The target was a bacterial DUF4291 domain-containing protein, possibly a single domain of it. Every effect on binding described here, like every structure, came from prediction and not from a laboratory measurement.

Target sequence: MNDQGKLRIDTASYSEQVLRWPESGRHILAQHDDDTILVYQAYRPAIGLFAAQHGYFGGDFKYTRMSWIKPNFLWMMYRSDWGRSEGQEVILAIRLRRTFFDSLLQQTVPSSFTSALYSDHDEWKAAVGRSNVRLQWDPDHTPTGHKCERRAIQLGLRGETLEAYGKHEALEIINVSDFVAEQREHIGSWKSGTLVTPAERVYVPADCNIADHLGLNVQS

Starting binder: MSEFYRRGLPSEQTDDLYEILFSGGSSEDVLAVLRENADGSDREAAVLGRNVARFYGRIIEDYDEEYVEAAREFRRVAEDFAEKYERRYLR

Co-folded model of the target and the binder:
């Protein structure tokens, strides 16, 4: 079906989806299939519209600064106030190859020291200095902005990894701003089933060593 | 809450503010972000300071204690920056 207004992401009722999600712990909630995964970013129009139009990041986008990506839609909504925040009005869904996304996960250095990964603080600081991918686990939030016990991932990309991401690795860049604007009118009525969000489920990396590196919890 | 505080920050700025916090940066790094981006009117500089303070305020409210002390300091720095510019245009 050639429907030019068709949203190119799968969606589902939030009130139904949330019942299937883990209540706590470190989990990557994302829309994915065998080959691809979605991540989100929000930008001002000059950057966001360029990316959606061209299928890559350019124009006013700067590769000399770390850029953060989020696979979880609601985390992007909390960060951007559902696209209301000035400078984050354009919400982008970026489709990546799962093999590339897993390579990002494999490269991560966490935002704080952990003896699970590093023998001492100096070793961790050295890894931070060499890293092109930073890992942060943030609180996840409900559509209305209440803090969850579940953690949401974000990845900070820089250097050659950011260049690969922004210039070559995006399979498509989708402007979902109109969808966001439509759905934010239903935040307060989500319990009645009217709020629709991207269909998301727990993402498990293909290599279990990646899951161990991230400290992913078992889905409960 | 005033509509003024709903304006937010561009992702370029929030990405820098995250990096400062998560890499053990200092208040001088936050001031550098503020100064680089405060090249408009005094009112615009004050708004920037308030938005950066709000950004770190969310960190204080939402995050585990390991970031909270630094985020409190950065919020205070941004508040002081905003107050400086507010005094200039409110006269």
């Amino acid at each position: 079906m050639n429907d030019q207004g068709k949203l190119r992401i799968d969606t589902a009722s939030y009130s139904e989806q949330v019942l299937r999600w883990p209540e706590s712990g470190r989990h990557i909630l994302a829309q994915h299939d065998d080959d691809t995964i979605l991540v989100y970013q929000a930008y001002r129009p000059a950057i966001g519209l360029f990316a959606a139009q061209h299928g890559y990041f350019g124009g006013d986008f700067k590769y000399t600064r770390m850029s953060w990506i989020k696979p979880n839609f609601l985390w992007m909504m909390y960060r951007s106030d559902w696209g209301r925040s000035e400078g984050q009005e354009v919400i982008l869904a970026i489709r990546l190859r799962r093999t590339f996304f897993d390579s990002l996960l494999q490269q991560t250095v966490p935002s704080s020291f952990t003896s699970a990964l590093y023998s001492d603080h100096d070793e961790w600081k050295a890894a931070v200095g060499r890293s092109n991918v930073r890992l942060q686990w943030d609180p996840d939030h409900t559509p209305t902005g209440h803090k969850c016990e579940r953690r949401a991932i974000q990845l900070g990309l820089r250097g050659e990894t950011l260049e690969a991401y922004g210039k070559h690795e995006a399979l498509e860049i989708i402007n979902v701003s109109d969808f966001v604007a439509e759905q934010r009118e239903h935040i307060g009525s989500w319990k009645s089933g009217t709020l629709v969000t991207p269909a998301e489920r727990v993402y498990v990396p293909a290599d279990c060593n990646i899951a161990d590196h991230l400290g992913l919890n078992v889905q409960s | 809450m005033s509509e003024f505080y709903r304006r937010g920050l561009p992702s370029e700025q929030t990405d820098d503010l995250y990096e400062i916090l998560f890499s053990g940066g200092s208040s001088e790094d936050v001031l550098a972000v503020l100064r680089e981006n405060a090249d408009g009117s005094d009112r615009e500089a004050a708004v920037l300071g308030r938005n950066v303070a709000r950004f770190y305020g969310r960190i204080i409210e939402d995050y585990d204690e390991e970031y909270v002390e630094a985020a409190r300091e950065f919020r205070r720095v941004a508040e002081d920056f905003a107050e400086k510019y507010e005094r200039r245009y409110l006269r």

The site on the target combined aromatic residues (Tyr43, Trp68, Tyr78, Trp124), basic ones (Arg44, Arg65, Arg79, Arg134) and polar ones (Gln88, Ser111, Ser112, Gln136). The binder met it mainly with its first helix, the loop preceding it, and the end of its third helix with the loop beyond.

The first mutant, Ser11Val, was predicted to be severely damaging. In the binder's first helix, Ser11 had hydrogen-bonded to the backbone of target Ala42 and rested against Tyr43. With valine, no reliable complex emerged, plausibly because a branched hydrocarbon cannot supply that bond.

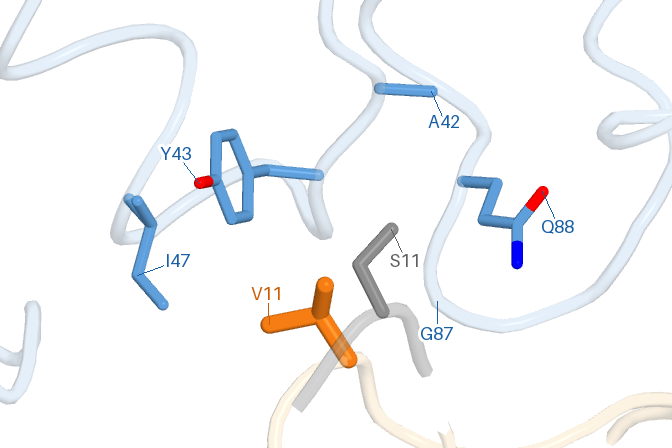
Ser11Val near target Ala42 and Tyr43, with the old side chain gray, the new one orange and target residues blue. In every panel, a dashed line is a polar contact in that particular model; the discussion ignores those that don't recur across predictions.

Arg6Glu with Glu12Asp gave a far poorer predicted binder. Arg6, in the opening loop, had formed a salt bridge with target Asp81, while Glu12, in the first helix, had paired with Arg44 and lain against Ile47 and Arg65. The mutant could not be placed with confidence. Charge reversal or shortened reach could each have been responsible.

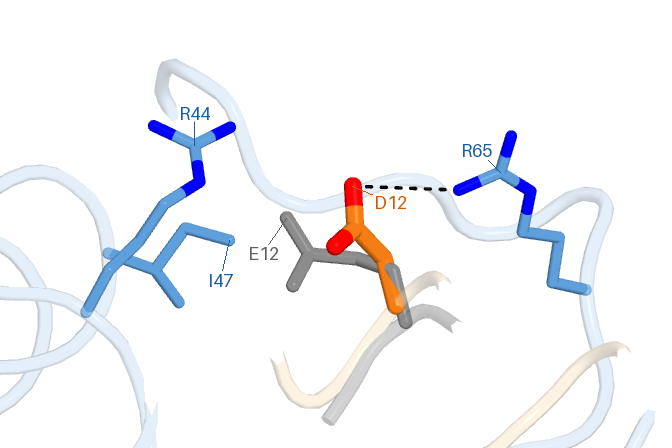
Glu12Asp beside target Arg44, Ile47 and Arg65.

Tyr18Trp with Glu19Lys was also predicted to be highly damaging. On the first helix, Tyr18 had packed against target Trp68, Arg79 and Gln154 and hydrogen-bonded to Arg79, and Glu19 had touched Met66. No dependable pose remained. The larger ring may have fitted badly, or the lysine may have been unwelcome on this arginine-rich surface.

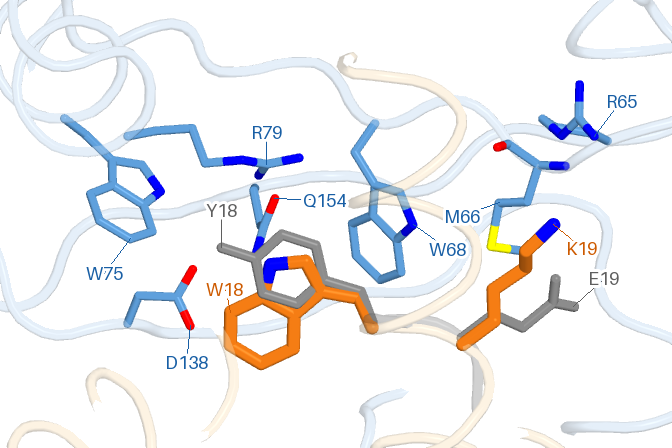
Tyr18Trp and Glu19Lys, laid onto the earlier pose, near target Met66, Trp68 and Arg79.

Combining Arg6Gly and Arg58Leu produced a poorer predicted binder. Gly6 gave up the salt bridge to target Asp81, and Leu58, in the third helix, lost the contact Arg58 had made with Tyr78. The binder shifted, bringing its Phe4 against both of those residues but breaking the backbone bond from its Arg7 to target Glu86. Neither substitution could be blamed alone.

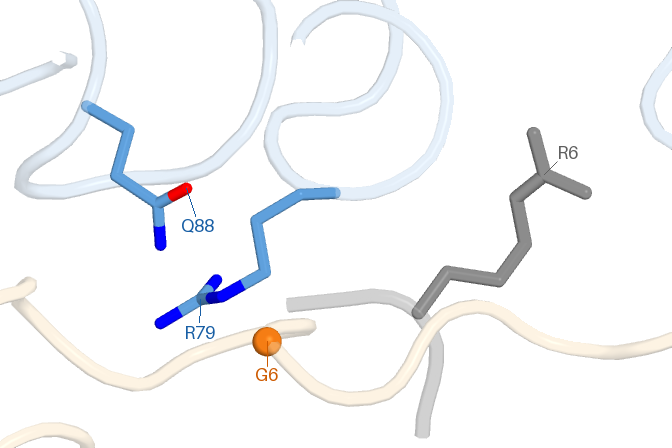
Arg6Gly near target Arg79 and Gln88, with the old binder laid onto the new pose.

Thr14Glu with Arg54Ile was predicted to be advantageous, and this mutant became the running best. In the first helix, Thr14 had merely leaned on target Arg79, whereas Glu14 formed a salt bridge with it and a hydrogen bond to Gln88. Position 54 made no lasting target contact with either side chain. The new charge pair was the likelier explanation, though it was not tested separately, and the gain came despite binder Tyr18 losing its contacts with Trp68 and Arg79.

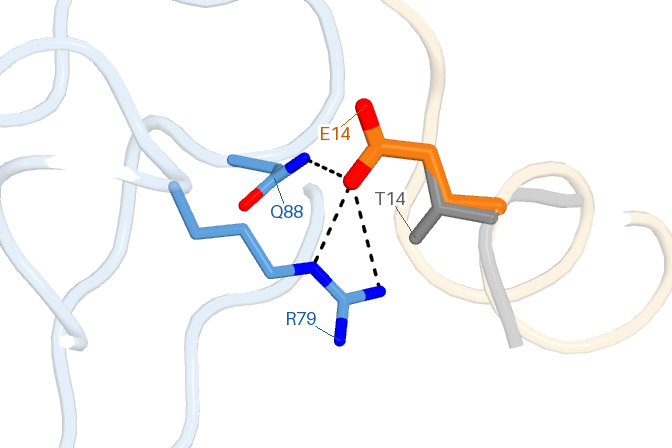
Thr14Glu with target Arg79 and Gln88.

Gly8Glu made a much poorer predicted binder than the running best. Gly8, in the opening loop, had only grazed target Ser85 and Glu86, yet its replacement left no trustworthy pose. The loop may have needed glycine's flexibility, or the new carboxylate may have been repelled by Glu86.

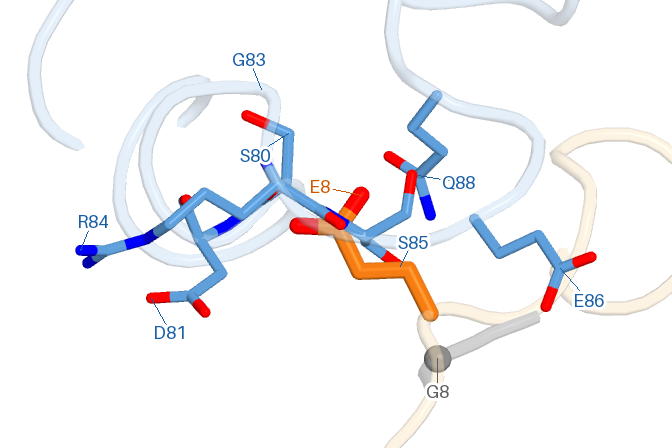
Gly8Glu, laid onto the earlier pose, near target Asp81, Ser85 and Glu86.

Tyr67His yielded a better predicted binder and was carried forward. From the loop after the third helix, Tyr67 had packed on target Ser111 and Ser112 and bonded to their backbone. His67 stayed against Ser111 and hydrogen-bonded to it and to Gln136, while binder Tyr18 regained its packing on Trp68 and Arg79. The smaller polar ring perhaps let the whole binder settle more closely.

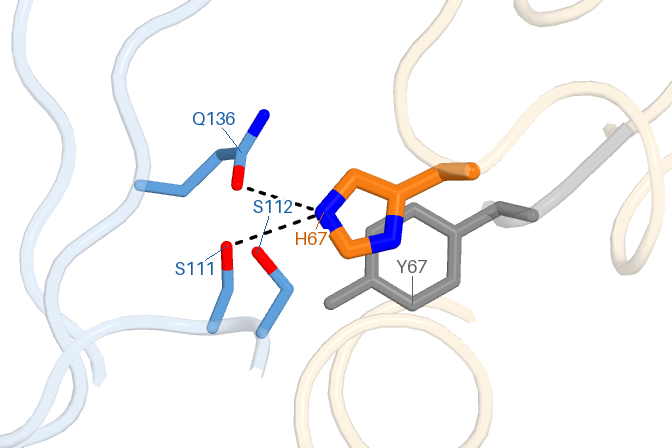
Tyr67His beside target Ser111, Ser112 and Gln136.

Arg58Glu was predicted to be damaging. Arg58 had lain against target Tyr78 and bonded to its backbone. Glu58 also hydrogen-bonded to Tyr78 and added a salt bridge with Arg79, but binder Ser11 and Asp15 lost their bonds to that arginine. The new acid may have competed for a partner that the first helix already used.

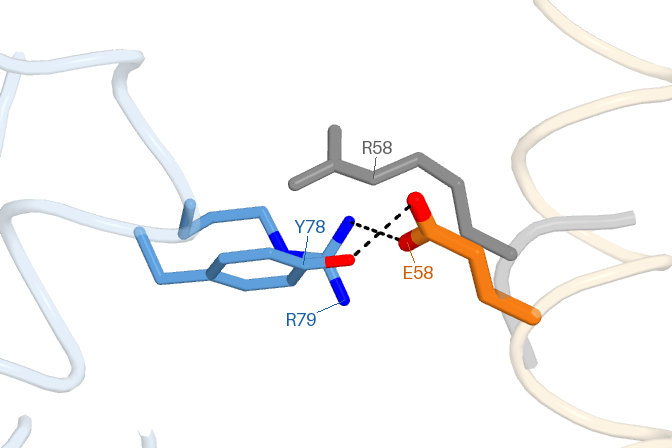
Arg58Glu with target Tyr78 and Arg79.

Gly24Glu with Leu31Arg was predicted to be advantageous and became the new running best. Just past the first helix, Gly24 had offered only a backbone bond to target Lys125. Glu24 instead hydrogen-bonded to His121 and packed against His121 and Trp124. Position 31, in the second helix, had no persistent target contact before or after. The contacts pointed to Glu24, although a contribution from Arg31 could not be excluded.

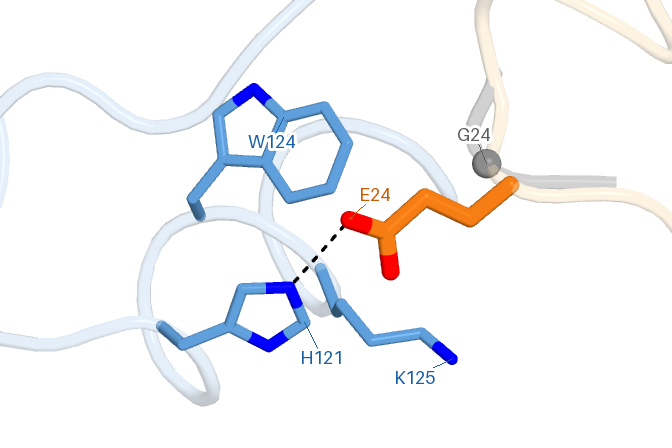
Gly24Glu near target His121, Trp124 and Lys125.

Next, Glu24Arg gave a far poorer predicted binder. The contacts with target His121 and Trp124 vanished, and the arginine sat close to the like charge of Lys125. Binder Tyr18 also came away from Trp68 and Gln154. With glycine, glutamate and arginine all tried here, the patch appeared to prefer an acid and to repel a base.

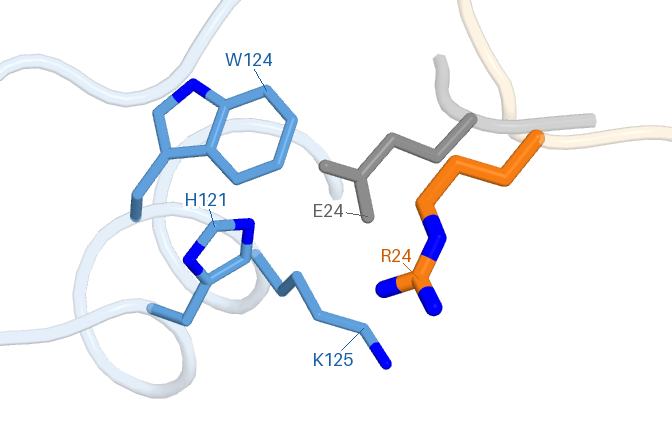
Glu24Arg near target His121, Trp124 and Lys125.

The predicted effect of Glu66Arg was damaging. In the loop after the third helix, Glu66 had hydrogen-bonded to target Ser112, which Arg66 scarcely reached. The neighbouring His67 lost its own bond to Ser112, and binder Asp64 its salt bridge with Lys147, suggesting that the substitution had loosened the loop.

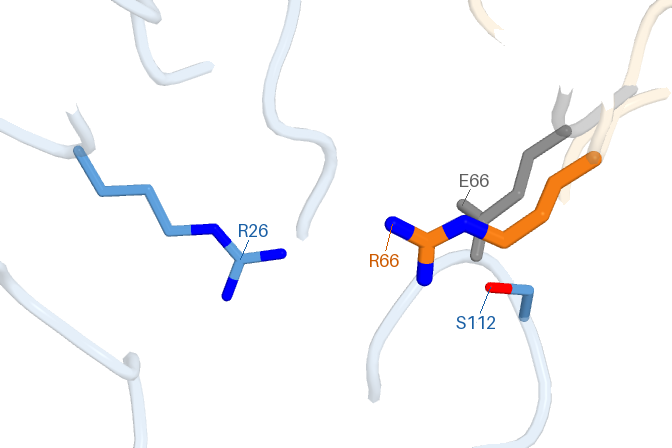
Glu66Arg near target Arg26 and Ser112.

Asp16Asn with Phe22Glu was predicted to be severely damaging. Both sat in the first helix, where Asp16 had paired with target Arg65 and Phe22 had nestled among Trp68, Ser111 and Gln136. No convincing complex was found. Neutralising a salt bridge and putting a charge where a ring had packed were both plausible causes.

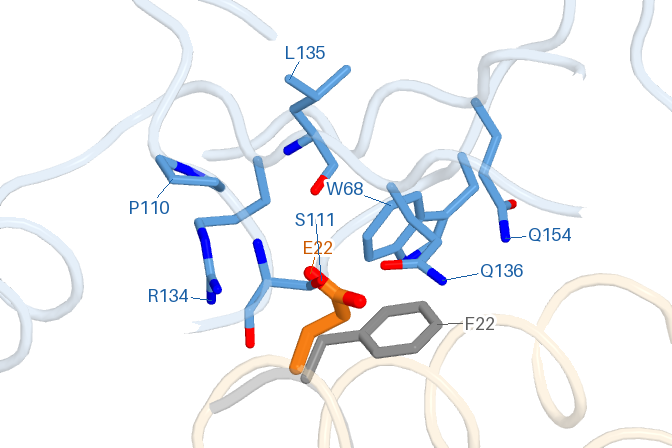
Phe22Glu, laid onto the earlier pose, among target Trp68, Ser111, Arg134 and Gln136.

A much poorer predicted binder came from Pro10Tyr with His67Leu. In the opening loop, Tyr10 packed on target Arg44 and Gly87, where proline had hardly touched the surface. Leu67, however, could not keep the histidine's hydrogen bonds to Ser111 and Ser112, and binder Asp62 lost its bonds to His141 and Lys147. The result was consistent with position 67 needing a polar group, though losing the rigid proline may also have mattered.

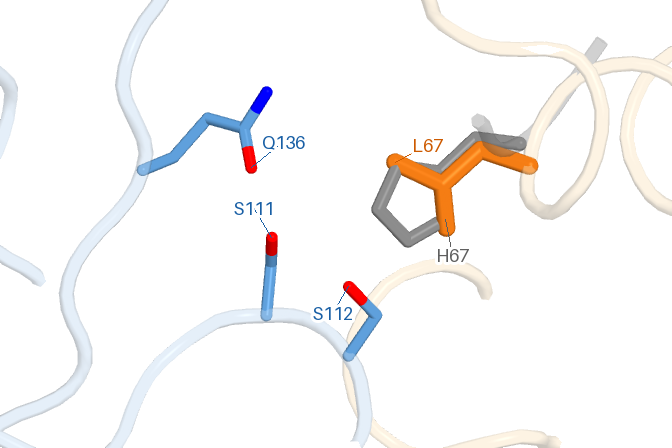
His67Leu beside target Ser111, Ser112 and Gln136.

Ser11Tyr with Phe22Ser was predicted to be damaging. Tyr11 spread across target Gln41, Ala42, Tyr43, Met76 and Gln88 and bonded to the backbone of Trp68, but gave up the serine's bond to Ala42. Ser22 still touched Trp68 and Ser111 and kept the backbone bond to Arg134, but no longer reached Gln136. Position 11 could evidently hold a large residue in the model, yet its broader packing did not offset what the pair had lost.

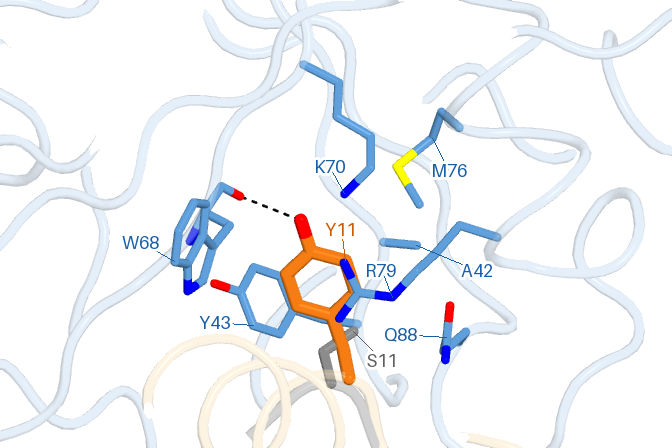
Ser11Tyr among target Ala42, Tyr43, Trp68, Met76 and Gln88.

Glu19Asp with Ser23Thr was predicted to be tolerated, leaving the running best in place. In the first helix, the shorter Asp19 largely withdrew from target Met66, and Thr23 exchanged the serine's hydrogen bond to Arg134 for a backbone bond to Lys125. These contacts seemed dispensable or interchangeable.

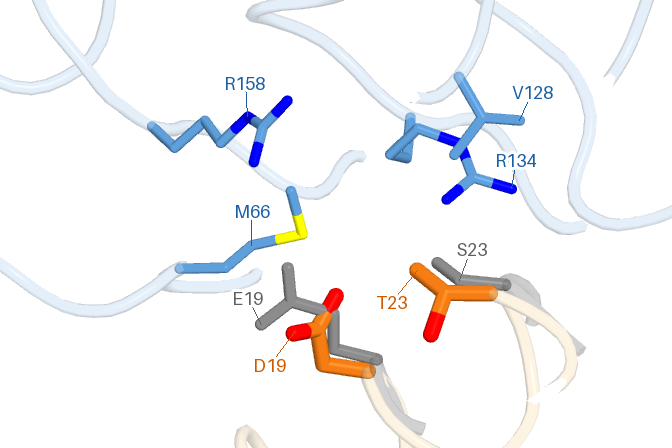
Glu19Asp and Ser23Thr near target Met66, Val128 and Arg134.

The best design overall carried Thr14Glu, Gly24Glu, Leu31Arg, Arg54Ile and Tyr67His. It was a far better predicted binder than the start, with a confidently modelled interface.

Final binder: MSEFYRRGLPSEQEDDLYEILFSEGSSEDVRAVLRENADGSDREAAVLGRNVAIFYGRIIEDYDEEHVEAAREFRRVAEDFAEKYERRYLR

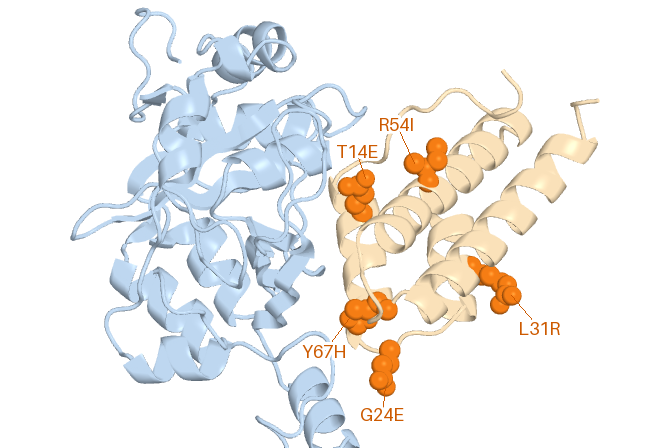
The final complex, with the target pale blue, the binder pale orange and side chains that differ from the start as orange spheres.

For this target, the predictions favored a first helix whose acids met the target's arginines: Glu12 with Arg44, Asp16 with Arg65, and Glu14 and Asp15 with Arg79. That helix did best with a small hydrogen-bonding Ser11 at target Ala42 and with aromatic Tyr18 and Phe22 against Trp68, although the evidence for most of these positions came from paired substitutions. Beyond it, they favored glutamate at binder position 24 beside target His121 and Trp124, arginine at 58 against Tyr78, and polar Glu66 and His67 at Ser111 and Ser112. Positions 19 and 23 accepted conservative changes together. The things to avoid were glutamate in place of Gly8, valine at 11, arginine at 24 or 66, and an acid at 58, whose new salt bridge came at the expense of existing bonds.